# Fitting a nanobody to ribosomal protein bL17

This site on bL17, a protein of the bacterial large ribosomal subunit, poses a mixed chemical problem. Threonine-rich strands lie beside helices that place leucines among polar and charged side chains. A binder has to cover the greasy patches while compensating the polar groups for the water it displaces.

The target sequence: MKHGLKQRKLNRTSSHRLALLKNLSISLIKHETITTTTEKAKELRPFIEKLITKAKSDNLSNRKYILSKLFNNKEACQKLFSEISVQQKDRNGGYTRIIKKGNRFGDFAHTSIIQFVK

The starting nanobody (VHH): EVQLVESGGGVVQPGRSLRLSCAASGFTISDNSMHWVRQAPGKGLEWIGYIYGIGLTEYNPSLKSLVTISRDDSTNTLYLQMNSLRAEDTAIYYCAKSSPTFLGPMAPGDAEYWGKGTLVTVSS

This is the structural model for those sequences.
């Protein structure tokens, strides 16, 4: 049985964290490279890679799933299906790489670049 | 031409609240990462937090309980609400715009444009 504090923490951070991942995904799809904290880049990787894998099969179910994960952003969804998934056709995962940048802004969180391979 | 103009600074007593404004022109703030940064006398720049996307914010953990960043997209204005101010919060407060692809704590070199800053003095 889950702890009450852990469950409460997960509910609040889950909702905010999911919203962040959706926004980061839209930005990554749009620009194909973004910089964020290393922690967020590591969380974004499995999230975006699942979307890419689903986008390899263009059907109504997968479009609905991807739209729900991208705040119904049609432009990001279309780019994922028509460009990004096609570029990744021959890969079975490993669609992204993370490059650590280091952080000079005090002892604050480290940043990394996350981008699509190729 | 991109411009960022901060306002709302001044002298305030400890324990009080203050809201700073940053009027942006030459770009749409909702399409960009917008940051607040401060510099205390004799110290380096300290990143406060940012707002991006549909209004999502992240903050420097040491300041999270004291600050709230918001924006008004209809007036293209960024805000910093500060509560329970302390003498150590005395600083010049800047707004800054980073690249739309930069979604994290900002170092000075990550900013594309800086405001002029507004001075906040917390003094009894």
């Amino acid at each position: 049985m889950k702890h009450g504090l852990k469950q409460r923490k997960l509910n609040r951070t889950s909702s905010h964290r999911l919203a962040l991942l959706k926004n980061l995904s839209i930005s990554l799809i749009k620009h194909e490279t973004i910089t964020t904290t290393t922690e967020k880049a590591k969380e974004l990787r499995p999230f975006i890679e699942k979307l890419i894998t689903k986008a390899k099969s263009d059907n109504l179910s997968n479009r609905k799933y991807i739209l729900s994960k991208l705040f119904n952003n049609k432009e990001a969804c279309q780019k994922l299906f028509s460009e990004i998934s096609v570029q990744q056709k021959d890969r079975n995962g490993g669609y992204t790489r993370i490059i650590k940048k280091g952080n000079r802004f005090g002892d604050f969180a480290h940043t990394s670049i996350i981008q699509f391979v190729k | 031409e991109v411009q960022l103009v901060e306002s709302g600074g001044g002298v305030v007593q400890p324990g009080r609240s203050l809201r700073l404004s940053c009027a942006a022109s030459g770009f749409t703030i909702s399409d960009n990462s917008m940051h607040w940064v401060r510099q205390a006398p004799g110290k380096g720049l300290e990143w406060i937090g940012y707002i991006y996307g549909i209004g999502l914010t992240e903050y420097n953990p040491s300041l999270k309980s004291l600050v709230t960043i918001s924006r008004d997209d209809s007036t293209n204005t960024l805000y910093l609400q500060m509560n329970s101010l302390r003498a150590e919060d005395t600083a010049i407060y800047y707004c800054a715009k980073s690249s739309p692809t930069f979604l994290g704590p900002m170092a000075p070199g990550d900013a594309e444009y800086w405001g002029k800053g507004t001075l906040v003095t917390v003094s009894s």

All structures and outcomes here, whether gains, losses or ties, are computed rather than measured. Numbering runs sequentially along each chain, without an antibody scheme, and the CDRs are the nanobody's binding loops. Each variant makes one swap in the best design so far, and a swap is carried forward only where stated.

## The binding loops against strand and helix

The binder bearing P105L is predicted to underperform the starting design. In CDR3, the proline rests against target T37 and F108. Leucine reaches target T35, T36, T37 and T111 but leaves F108, and binder E58 loses contact with target L20. Touching more residues need not mean a better fit.

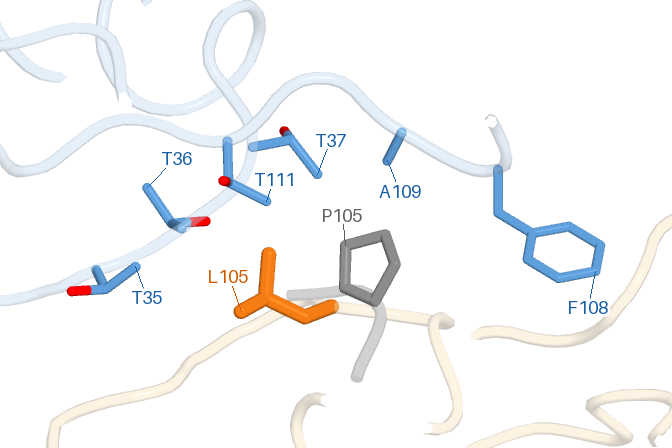
P105L, with the old side chain in gray, the new one in orange, and target residues including T35, T37 and F108 in blue. The close-ups each come from a single predicted structure, whose polar contacts are dashed; only those that persist from model to model count as bonds in the text.

If Y52H is made in CDR2, predicted binding is comparable, and the tyrosine stays. It only grazes target N23 and S27, while histidine finds no lasting partner. Small packing gains and losses elsewhere may cancel out.

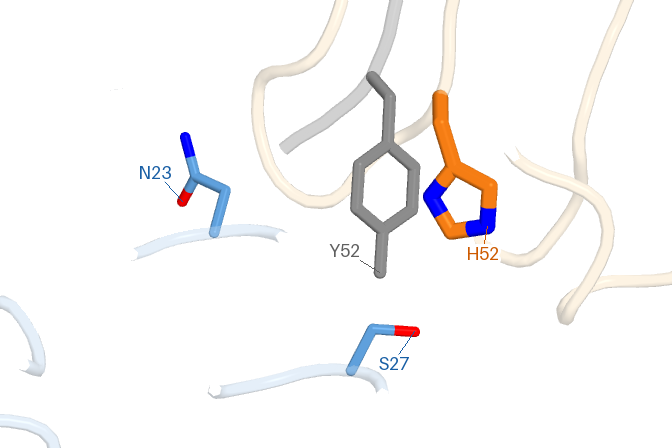
Y52H beside target N23 and S27.

P105N is likely a setback. The variant cannot be placed reliably on the target, so there are no new contacts to interpret. Since both a greasy and a polar replacement fare worse, proline's ring may be helping to shape CDR3.

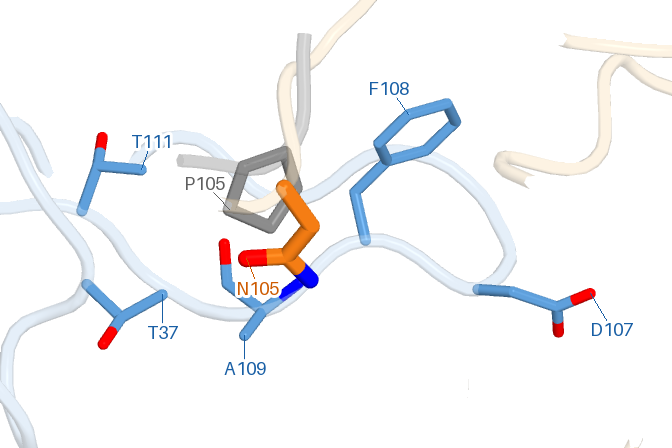
P105N near target T37, F108 and T111.

The binder bearing L103H is predicted to outperform the starting design by a wide margin, and the swap is kept. This CDR3 leucine lies against target L24, while its backbone hydrogen-bonds to target T36 and to the backbone of T35. Histidine preserves all of that, adds packing against target S27 and I34, and hydrogen-bonds to S27.

A flat ring with polar nitrogens plausibly suits a spot where a hydroxyl sits among hydrocarbon side chains, though the gain need not come from that bond. Elsewhere, binder Y52 gains a backbone hydrogen bond to target N23, and the nanobody's framework residue L45 parts from target F105.

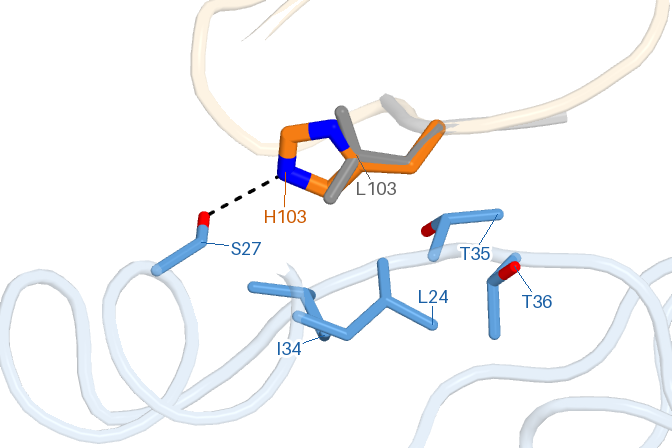
L103H among target L24, S27, I34, T35 and T36.

## Around the target's basic side chains

If E58Y is made in CDR2, binding is expected to be poorer than in the best design so far. Glutamate touches target L20 and forms a salt bridge with target K40. The neutral, bulkier tyrosine does neither and only brushes target T37, so the lost charge pair is a likely cause.

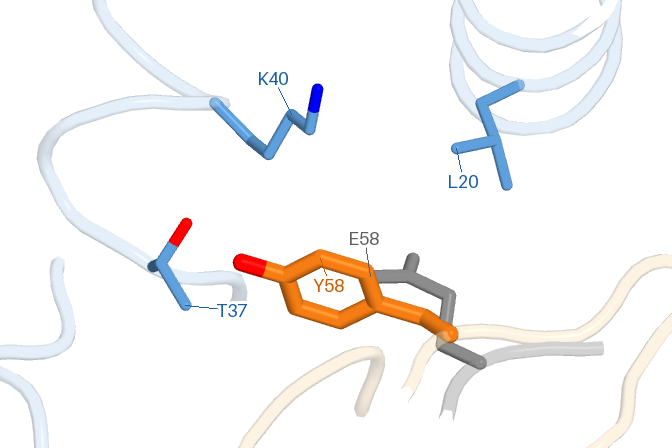
E58Y with target L20, T37 and K40.

A107G, in CDR3, is likely a step backward. Alanine sits against target F105, whereas glycine makes only glancing contact with target R104 and F105. Removing the methyl group probably costs packing and may loosen the loop.

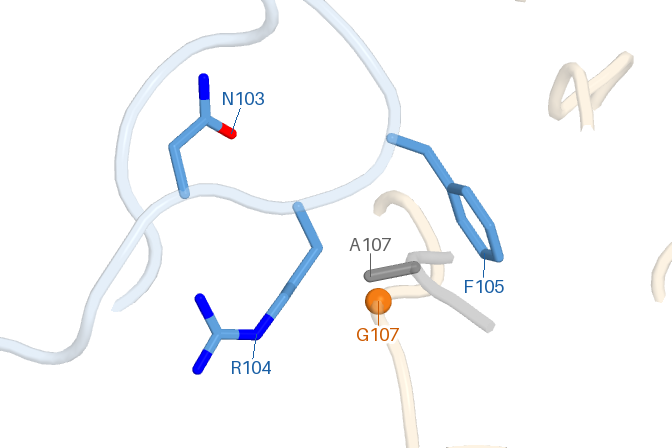
A107G beside target N103, R104 and F105.

The binder bearing A107D is predicted to underperform the best design so far. Aspartate hydrogen-bonds to the backbone of target R104 and F105 and leans on R104, while binder D110 gains a salt bridge with target K101. However, alanine's packing against target F105 is gone, and the new bonds may not repay the cost of stripping water from a carboxylate.

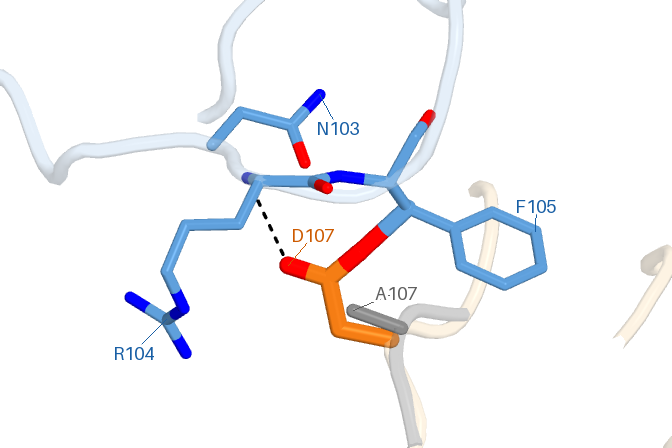
A107D with target N103, R104 and F105.

## The helical face and the strand surface

If I54T is made in CDR2, predicted binding is better, and the swap is carried forward. Like isoleucine, threonine touches target F71 and makes a backbone hydrogen bond to target N23. Its hydroxyl adds a side-chain bond to N23, so it may succeed by keeping a branched shape while offering the amide a polar partner.

The neighbours adjust too. Binder P105 gains a backbone bond to target R104, binder Y52 loses its bond to target N23, and binder L56 and E58 lose packing against target N23 and L20, respectively.

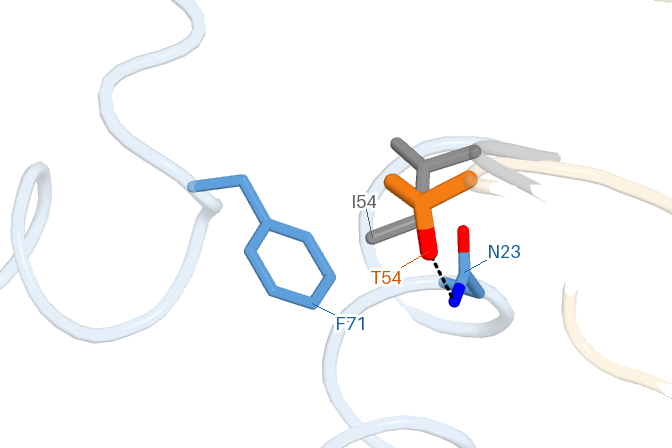
I54T beside target N23 and F71.

A107R is likely a wash, so alanine stays. In the current design, this alanine only skims target R104. Arginine reaches target F108, but target R104 loses both its hydrogen bond from binder P105 and a salt bridge with binder D110. The trade appears roughly even.

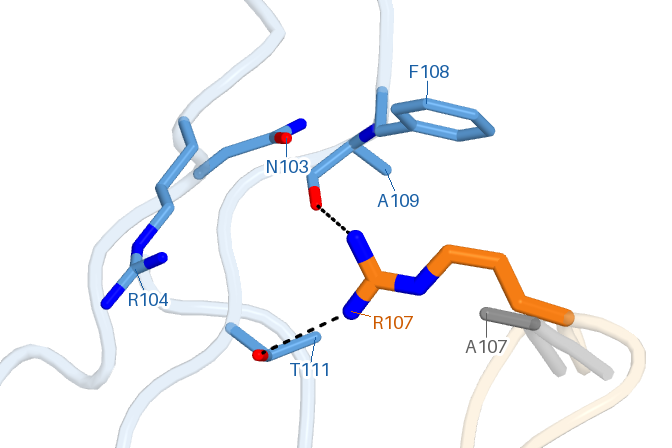
A107R near target R104, F108 and T111.

The binder bearing G53Q is expected to fall short of the best design so far. This CDR2 glycine lies just within reach of target N23. Glutamine makes no stable contact, and its neighbour T54 loses both its backbone bond to target N23 and its packing against target F71. Glycine may permit the loop shape that positions T54.

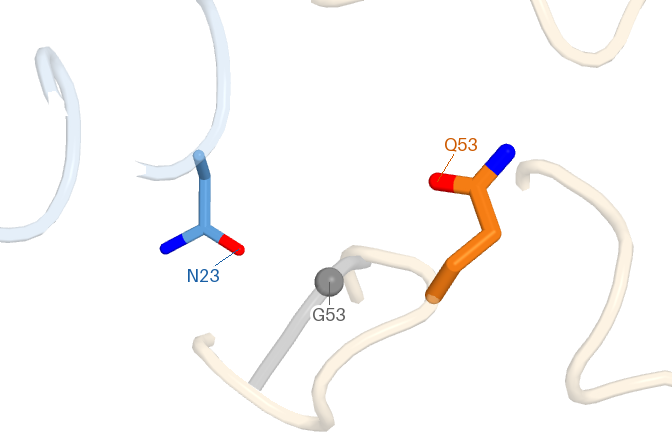
G53Q beside target N23.

If G104A is made in CDR3, binding is predicted to be better, and alanine is retained. Glycine has no persistent contact here, whereas alanine rests on target T36, although binder P105 lets go of target T37. The methyl group probably fills a small space and may also restrain the loop. Each glycine has to be judged in its own setting.

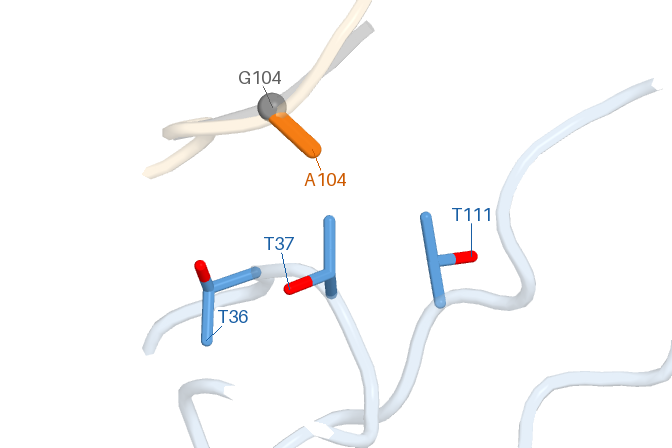
G104A with target T36, T37 and T111.

## CDR2 along the helix

Y52N is likely a setback. By this stage the tyrosine lies against target N23 and L24, and the shorter asparagine holds neither. Binder T54 loses its backbone bond to target N23 and its contact with target F71, while binder L56 trades target H16 for N23. Binder E58 regains target L20, apparently without making up the difference. Histidine's earlier tie suggests that a ring here helps support the loop.

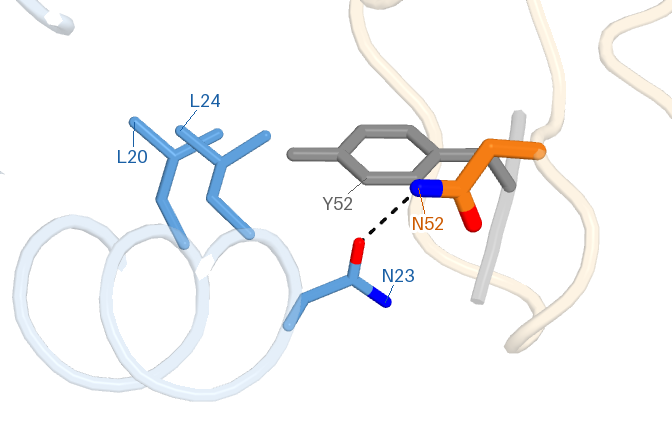
Y52N near target L20, N23 and L24.

The binder bearing L56V is predicted to perform like the best design so far, which keeps its leucine. Leucine covers target H16, A19 and L20, whereas valine covers H16, L20 and N23, and binder E58 returns to target L20. This stretch of helix seems to accept either aliphatic shape.

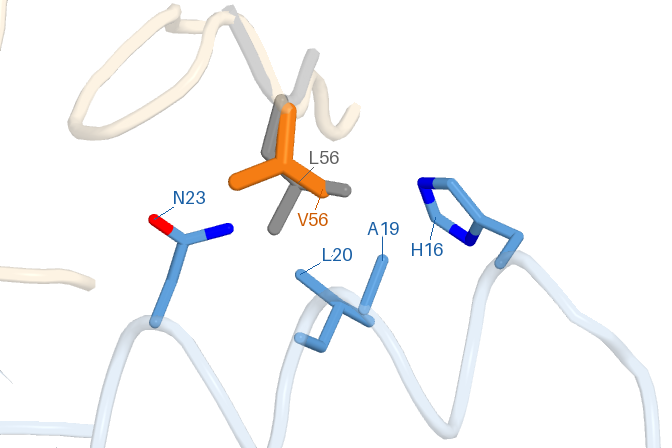
L56V against target H16, A19, L20 and N23.

## The strand edge and the neighbouring CDR2

If F102N is made in CDR3, predicted binding is far poorer. Both side chains touch target T35, and the only contact lost is the packing of binder T54 against target N23. The contacts do not explain so large a drop. The aromatic ring may shield the strand pairing from water or brace the loop.

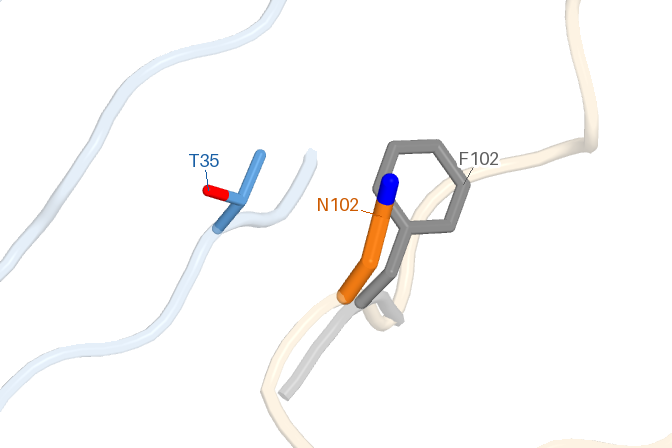
F102N beside target T35.

G53Q, tried again with A104 now in place, is likely a loss. Glutamine again replaces glycine's light touch on target N23 with no lasting contact, and binder T54 loses its backbone bond to target N23 and its packing against F71. Binder Y52 picks up target L20, but the repeated disruption suggests that the loop needs its glycine.

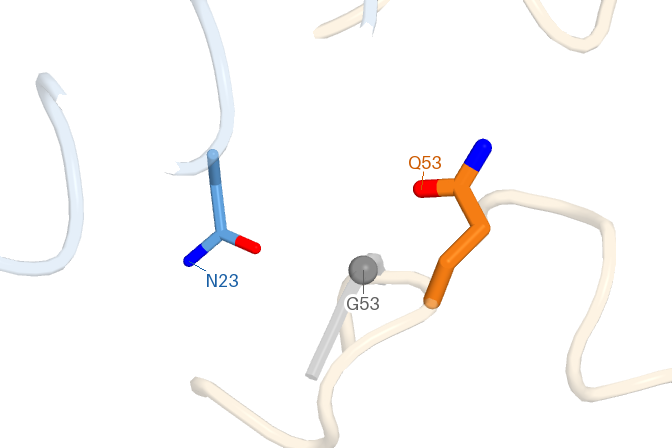
G53Q with target N23.

The binder bearing Y50M is predicted to underperform the best design so far. Neither residue at this CDR2 position holds a steady contact with the target. Yet binder T54 loses its backbone bond to target N23 as binder Y52 gains contact with target L20, which suggests that Y50 supports the loop indirectly.

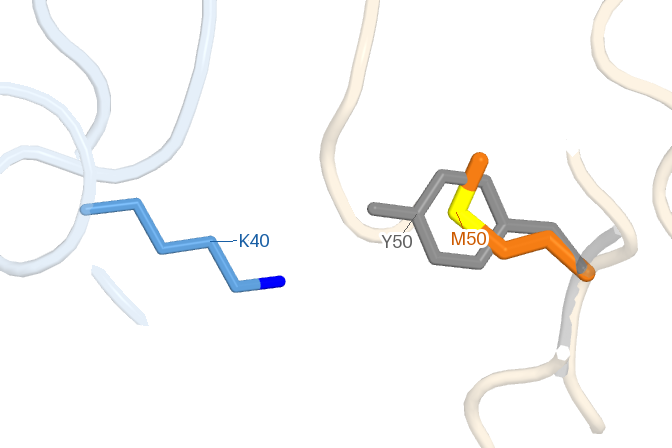
Y50M near target K40.

If H103I is made, binding is expected to be comparable, and histidine remains. Isoleucine keeps the contact with target L24 and the backbone bonds to T35 and T36, but gives up target I34 and S27, hydrogen bond included. That bond therefore seems dispensable in this design. The contacts do not explain why isoleucine matches histidine when leucine, in an earlier background, falls so far behind.

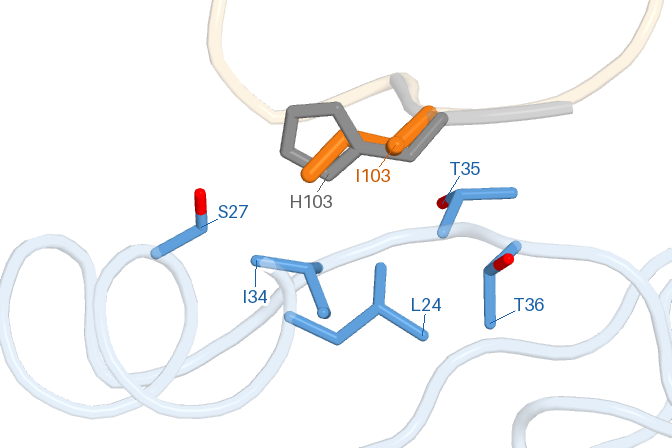
H103I among target L24, S27, I34, T35 and T36.

## The whole interface

The best design overall carries I54T, L103H and G104A, and is predicted to bind far better than the starting nanobody.

Its sequence: EVQLVESGGGVVQPGRSLRLSCAASGFTISDNSMHWVRQAPGKGLEWIGYIYGTGLTEYNPSLKSLVTISRDDSTNTLYLQMNSLRAEDTAIYYCAKSSPTFHAPMAPGDAEYWGKGTLVTVSS

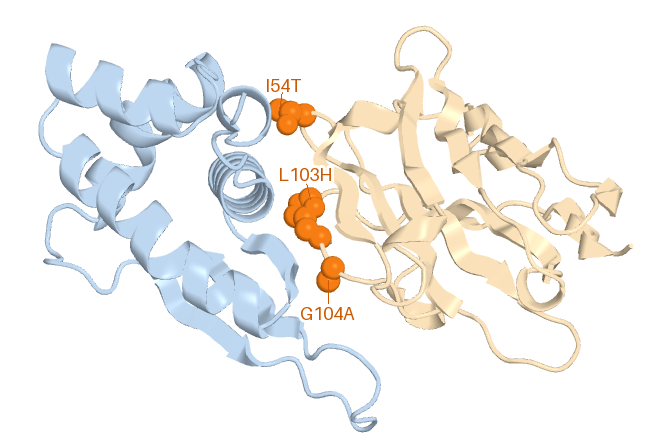
The final complex, with the target in pale blue, the binder in pale orange, and the side chains changed by I54T, L103H and G104A as orange spheres.

The predictions favor a CDR3 that pairs with the target's strand, with binder positions 101 and 103 bonding backbone to backbone with target T35. Around that pairing, they favor phenylalanine at binder position 102, histidine or isoleucine at 103, alanine at 104 and proline at 105.

In CDR2, they favor a small hydrogen-bonding threonine at 54 for target N23, an aliphatic side chain at 56 for target H16 and L20, and glutamate at 58 for target K40. Rings at binder positions 50 and 52 and glycine at 53 appear to hold this arrangement in place.

The predictions argue against glycine or aspartate at binder position 107, against giving up the salt bridge to target K40, and most strongly against asparagine at binder position 102. They also warn against treating a residue as expendable because it makes little contact, since it may be positioning one that makes more.